User: The target is a DUF211 domain-containing protein: MGDGAKFAIRKLVLDVLKPREPPIHELAAKLAACEGVSDVNILLAEIDQSTESVKVSINGDNVNIESVKNCIEELGASIHSIDEVTVARKKR

The starting antibody Fv, numbered sequentially along each chain, is: VH: EVQLVQSGAEVKKPGASVKVSCKASGYTFLVYFLHWVRQAPGQGLEWIGYIIPLFGSTTYRRKFQGRVTMTADTSTSTVYMELSSLRSEDTAVYYCARGGGGVSYFDYWGQGTLVTVSS VL: DVQVTQSPSSLSASVGDRVTITCRSSQSLPPRRGKYYFSWYLHKPGKAPQLLIYEASNRASGVPDRFSGSGSGTDFTLTISSLQPEDFATYYCQQSLYPPLTFGQGTKVEIK

A model of the two together, with the target as the first chain:
Amino acid sequence: MGDGAKFAIRKLVLDVLKPREPPIHELAAKLAACEGVSDVNILLAEIDQSTESVKVSINGDNVNIESVKNCIEELGASIHSIDEVTVARKKR
Amino acid sequence: EVQLVQSGAEVKKPGASVKVSCKASGYTFLVYFLHWVRQAPGQGLEWIGYIIPLFGSTTYRRKFQGRVTMTADTSTSTVYMELSSLRSEDTAVYYCARGGGGVSYFDYWGQGTLVTVSS
Amino acid sequence: DVQVTQSPSSLSASVGDRVTITCRSSQSLPPRRGKYYFSWYLHKPGKAPQLLIYEASNRASGVPDRFSGSGSGTDFTLTISSLQPEDFATYYCQQSLYPPLTFGQGTKVEIK
């Protein structure tokens, strides 16, 4: 009856352009500390003179969008696309 | 069907501000980037910037930094672009456009909003 | 900023003609994760622009197969294999790899 109305974000896959610093393991650690995040995978795709292109996979039970946004913006990174979003109905 | 419907034409004086709306329907509003592009009379297309509704994150072309503000209202699936300190050279048709693949290309466009800046 | 220069600025052609428009960027536009960040648009007065080609060579949904795109590096090309009456318009290319996103200056295709 009302149980299908609310959803939690379980996964985000982002195409991110970041400065060379910080390195990807520090970006991963920062994102993993964001509210609702349980693990982060970062695939380094390409490096140019001043930036790196990375695929960022964020998993959690209820990923907090504001927390993830703040983490990304704090590091000077930009999101080029949202490639995947997985949602799940919240459990009681 | 994807639709982007913009607010109507505006006539403004130099120094004023204008706020153009772009109401989206037919797709998942939160996860698609929404870009703004303008065309002054007799000129080509000029990219202004974009907003990511899911994050509320914005990126603006440097020449507009400090004069442009983009916001998203997720409850109405509407993006707003406000341009302040208007000048005559800001006279243009302003388009919103959905970013296919984020920043990659603009697959759906609004009908355009004419903003005329004159004394 | 990446400058994108279209050639020609205008052309006159007849229905049935093959039309080629080229764009040259001021710096190389390599693919990232297998994707070219280069697109082509058609624009008629009083109408919104229409996407024709994305990722350098992919036709957008509903675009006739007479339109094709190609290129890499600094040189990109739009070809219309047999011009139709509805194809008389201004065409724009766009690079989206390096912000700010930039358009070519446009190529006006006119009826001869």

Every structure and effect on binding here is predicted rather than measured.

In the first trial, VH Phe33→Tyr changes a ring resting against target Ile79, His80 and Ser81. Does it help, hurt or make no difference?

Advisor: It hurts predicted binding, so Phe33 stays. Tyrosine still meets target His80 and Ser81, but trades packing against Ile79 for a hydrogen bond to its backbone. That bond may not repay the cost of accommodating a hydroxyl.

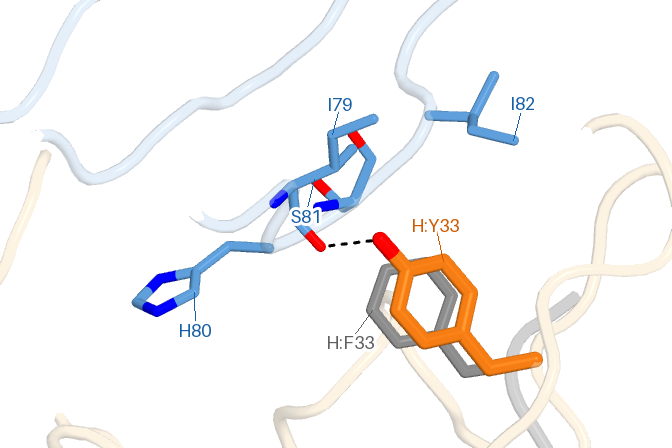
VH Phe33→Tyr, with the old side chain gray, the new one orange, and target Ile79, His80, Ser81 and Ile82 blue. Here and below, any dashes link polar atoms that lie close in one sampled model; some don't hold up in repeat predictions, and the text doesn't count them.

User: VH Ser57 hydrogen-bonds to target Glu73. With Ser57→Gly, is binding tightened or loosened?

Advisor: Seemingly neither, as modelled, and serine is retained. Glycine loses the bond and only grazes target Lys69. New contacts elsewhere may compensate, including a hydrogen bond from VH Tyr50 to the target's Ile79 backbone.

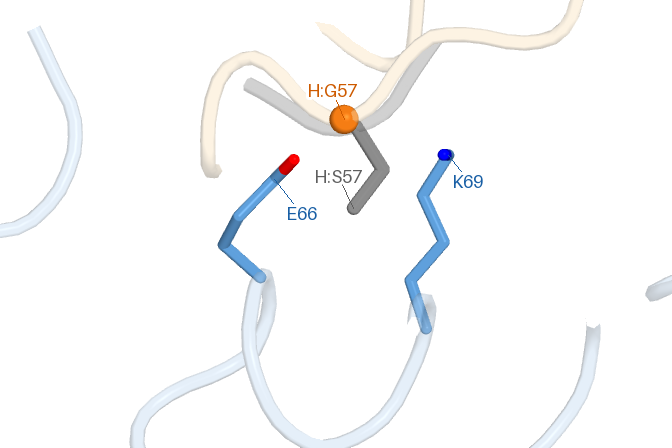
VH Ser57→Gly near target Glu66 and Lys69, with the old binder laid onto the new pose.

User: VH Leu54 lies against target Ile65 and Ile82. How should Leu54→Phe rank against the running best?

Advisor: Level with it in the predictions, so leucine remains. The ring additionally reaches target Met1, Ile9, Leu12 and Val85, while VH Val31 loses target Ile82. The contacts don't clearly explain why broader coverage brings no gain.

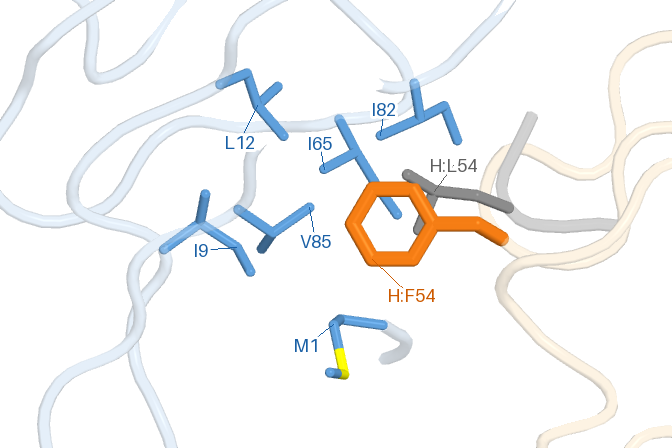
VH Leu54→Phe among target Met1, Ile9, Leu12, Ile65, Ile82 and Val85.

User: VL Arg33, in CDR-L1, forms a salt bridge with target Asp15, touches Ala45 and Lys55, and hydrogen-bonds through its backbone to Glu46. How would you rate Arg33→Tyr?

Advisor: It helps predicted binding and joins the running best. Tyrosine keeps the bond to target Glu46, fits against Asp15, Ala45, Ser53 and Val54, and hydrogen-bonds to the backbones of Val16 and Val54. These contacts, plus removing a positive charge beside target Lys55, probably outweigh the lost salt bridge.

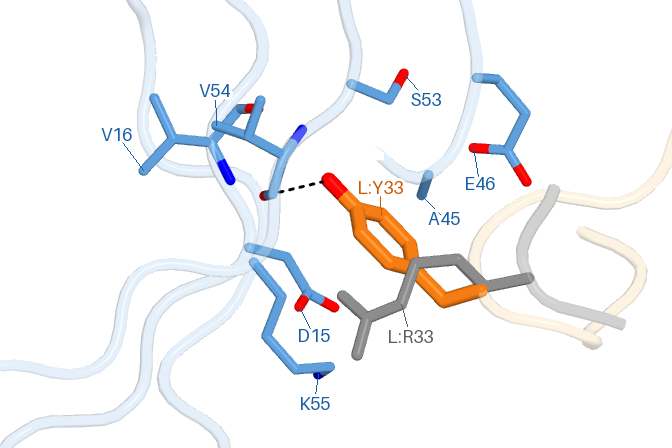
VL Arg33→Tyr with target Asp15, Val16, Val54 and Lys55.

User: VH Gly101, in CDR-H3, only brushes target His80 and Ser81. Does Gly101→Lys tighten or loosen binding?

Advisor: It tightens it, by the look of the prediction, and is carried forward. Lysine makes salt bridges with target Asp15 and Asp83 and a hydrogen bond to Ser81. Its long, positive side chain seems to suit an acidic patch that glycine cannot reach.

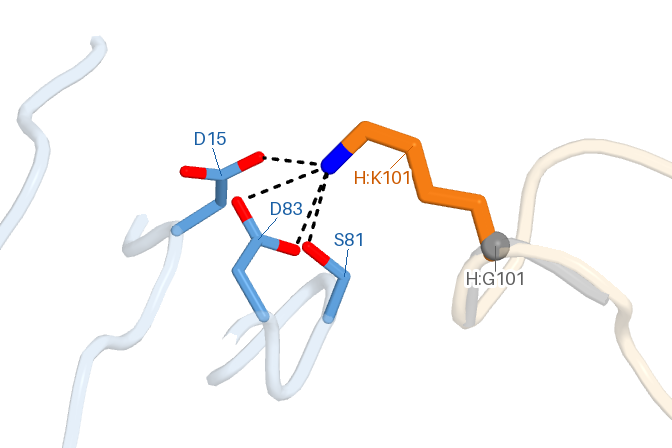
VH Gly101→Lys beside target Asp15, Ser81 and Asp83.

User: VH Phe55, in CDR-H2, contacts target Leu14, Ile65, Lys69, Ile79 and Ile82, and its backbone bonds to Lys69. Where should Phe55→Ile rank?

Advisor: Far below the running best in predicted binding, so it is dropped. Of those partners, isoleucine retains only Ile65. A shorter, branched side chain probably cannot fill this largely hydrophobic pocket.

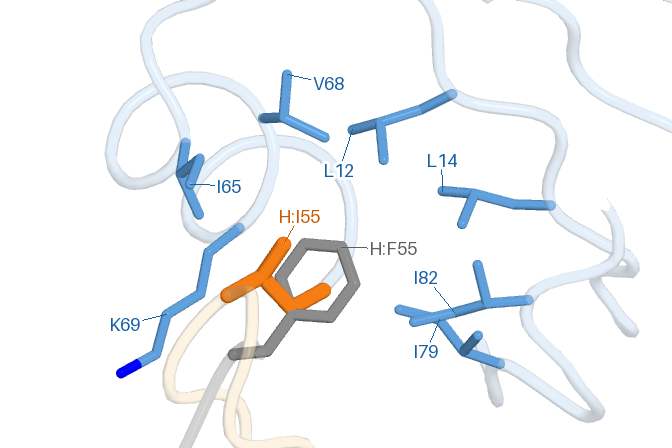
VH Phe55→Ile among target Leu14, Ile65, Lys69, Ile79 and Ile82.

User: VL Tyr33 bonds to the target backbone at Val16 and Val54. With VH Lys101 present, is the reversal VL Tyr33→Arg helpful, harmful or neutral?

Advisor: Harmful, as computed, so tyrosine stays. Arginine pairs with target Asp15 and Asp83 but forfeits those two bonds, and VH Lys101 loses its links to target Asp15 and Ser81. The two positive side chains may compete for one acidic patch.

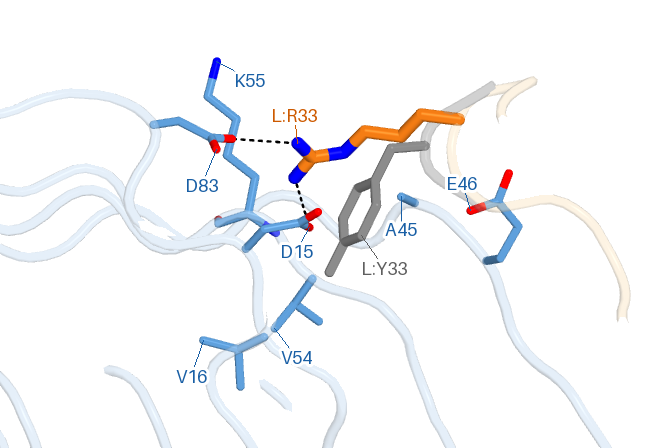
VL Tyr33→Arg with target Asp15, Val16, Val54, Lys55 and Asp83.

User: VH Gly102 makes only glancing contact with target His80 and Ser81. Is binding tighter or looser with Gly102→Thr?

Advisor: Much looser, according to the prediction, and glycine is kept. Threonine settles against target Ser81, but VH Lys101 loses both salt bridges and its hydrogen bond. Added bulk here probably pushes the loop out of the shape that lysine needs.

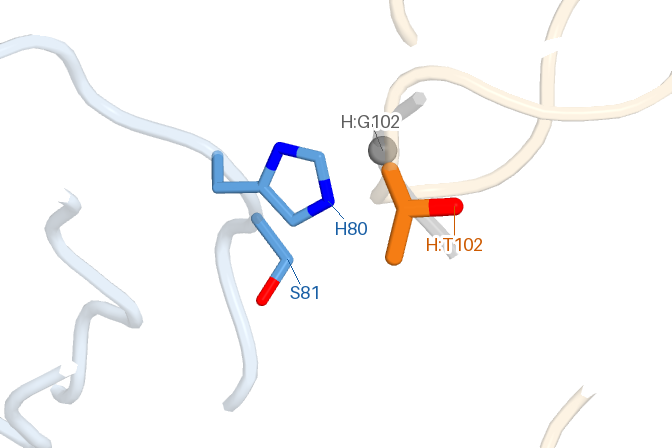
VH Gly102→Thr beside target His80 and Ser81.

User: VH Phe33 now rests on target Ile79 through Ile82. How does Phe33→Leu compare with the running best?

Advisor: It is predicted to fall far below, and is set aside. Leucine scarcely reaches target Ile79 and His80, and VH Val31 and Phe55 both lose target Ile82. Given tyrosine's milder setback, this position appears to prefer an aromatic ring, ideally without a hydroxyl.

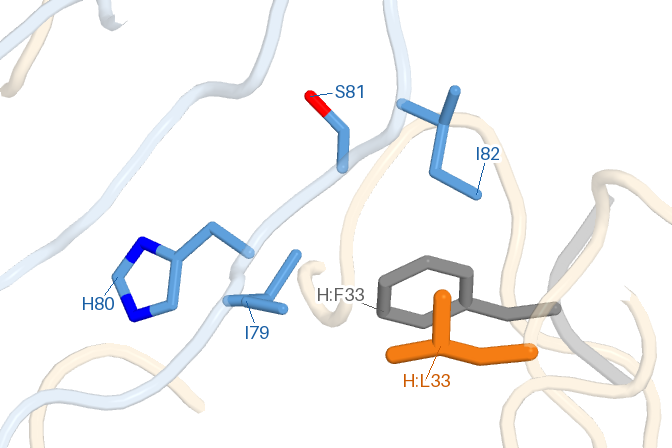
VH Phe33→Leu with target Ile79, His80, Ser81 and Ile82.

User: VH Val31, in CDR-H1, touches target Ile82 and Val85. Rate Val31→Trp: helps, hurts or neutral?

Advisor: It hurts modelled binding, so valine remains. Tryptophan holds only target Val85, and VH Lys101 loses its hydrogen bond to target Ser81. The large ring may fit poorly here.

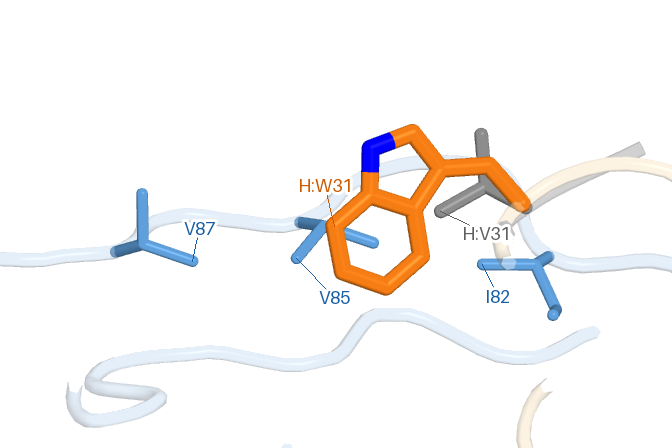
VH Val31→Trp near target Ile82, Val85 and Val87.

User: VH Leu30 just skims target Ile82. Does Leu30→Met tighten or loosen binding?

Advisor: Seemingly neither, in the prediction, and leucine stays. Methionine finds no lasting target contact, which suggests this position lies outside the working interface.

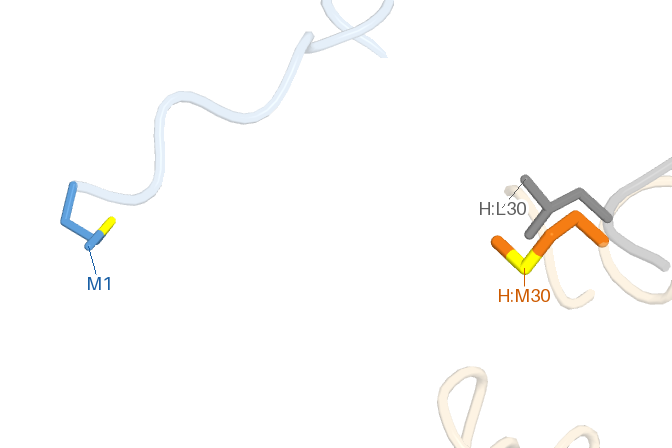
VH Leu30→Met with target Met1.

User: VH Phe55 sits among target Leu14, Ile65, Lys69, Ile79 and Ile82. Where does Phe55→Met rank?

Advisor: Below the running best in computed binding, so the ring is kept. Methionine reaches target Ile65, Lys69 and Ile79, but misses Leu14, Ile82 and the backbone bond to Lys69. Being long and flexible, it seems to fill the pocket better than isoleucine, though less fully than phenylalanine.

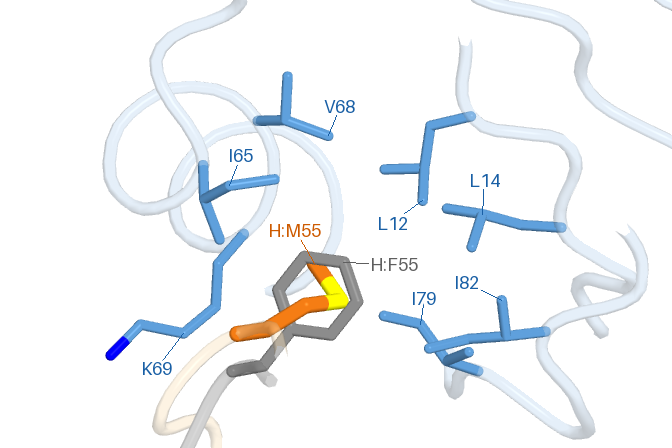
VH Phe55→Met among target Leu14, Ile65, Lys69, Ile79 and Ile82.

User: VL Gly34 lightly contacts target Glu46. Does Gly34→Lys help, hurt or do neither?

Advisor: It is predicted to be neutral and is not adopted. Lysine hydrogen-bonds to target Glu46 through its backbone but forms no salt bridge, so its charge probably adds little.

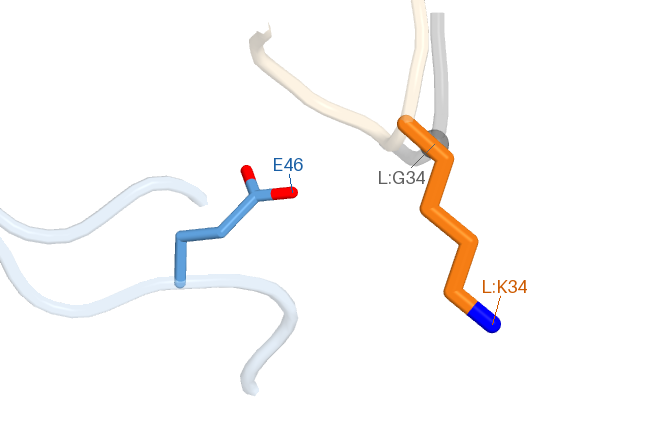
VL Gly34→Lys beside target Glu46.

User: VH Val103 leans on target His80, and their backbones share a hydrogen bond. With Val103→Ile, is binding tightened or loosened?

Advisor: Tightened, as modelled, and the mutation enters the running best. Isoleucine makes the same contacts, so these don't explain the gain. Its extra carbon may give a snugger fit.

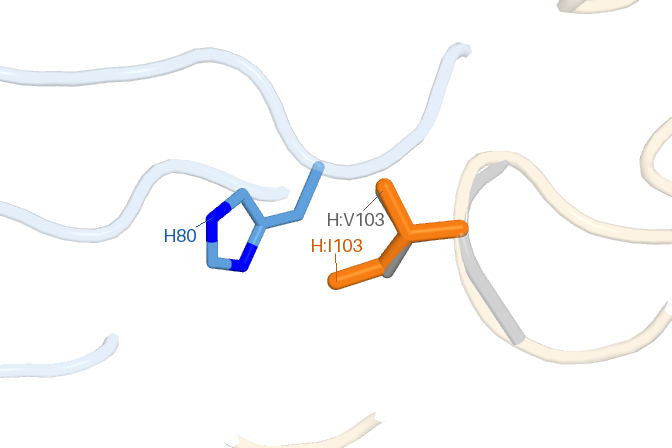
VH Val103→Ile beside target His80.

User: VL Tyr33 still lies against target Asp15, Ala45, Ser53 and Val54, bonding to the Val16 and Val54 backbones. With VH Ile103 in place, how does VL Tyr33→Arg rank?

Advisor: Below the running best in the predictions, so tyrosine is retained. Arginine forms salt bridges with target Asp15 and Asp83, while VH Lys101 loses both of its own and its bond to target Ser81. Competition between charges and the loss of tyrosine's hydrogen bonds again look responsible.

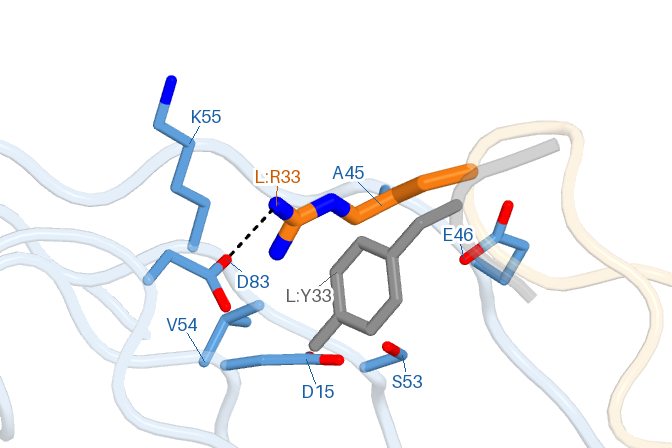
VL Tyr33→Arg with target Asp15, Ala45, Glu46, Val54 and Asp83.

User: Which design is best overall?

Advisor: The one combining VL Arg33→Tyr, VH Gly101→Lys and VH Val103→Ile, which is predicted to bind far better than the start: VH: EVQLVQSGAEVKKPGASVKVSCKASGYTFLVYFLHWVRQAPGQGLEWIGYIIPLFGSTTYRRKFQGRVTMTADTSTSTVYMELSSLRSEDTAVYYCARGGKGISYFDYWGQGTLVTVSS VL: DVQVTQSPSSLSASVGDRVTITCRSSQSLPPRYGKYYFSWYLHKPGKAPQLLIYEASNRASGVPDRFSGSGSGTDFTLTISSLQPEDFATYYCQQSLYPPLTFGQGTKVEIK

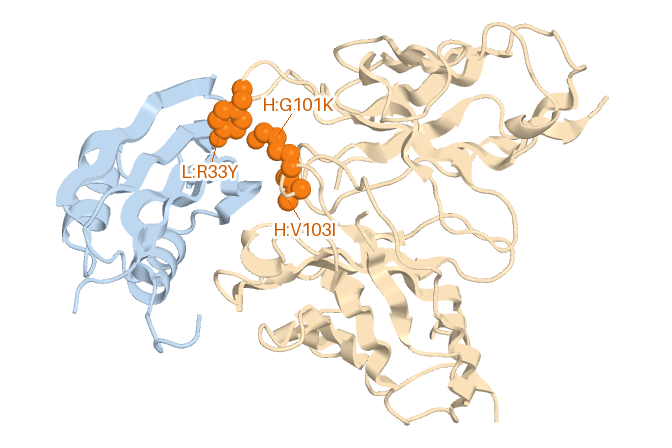
The final complex, with the target pale blue, the binder pale orange and the mutated side chains as orange spheres.

User: What does this target want from a binder?

Advisor: The predictions favor phenylalanine at VH 33, along target Ile79 through Ile82, and at VH 55, in the hydrophobic pocket, supported by nonpolar VH Val31 and Leu54. In CDR-H3 they favor VH Lys101 for target Asp15 and Asp83, glycine at VH 102, and VH Ile103 against target His80. At VL 33 they prefer tyrosine, which both packs and hydrogen-bonds to the target's backbone.

They disfavor replacing either phenylalanine with a nonaromatic side chain, adding a hydroxyl at VH 33, adding bulk at VH 31 or 102, and placing a competing positive charge at VL 33.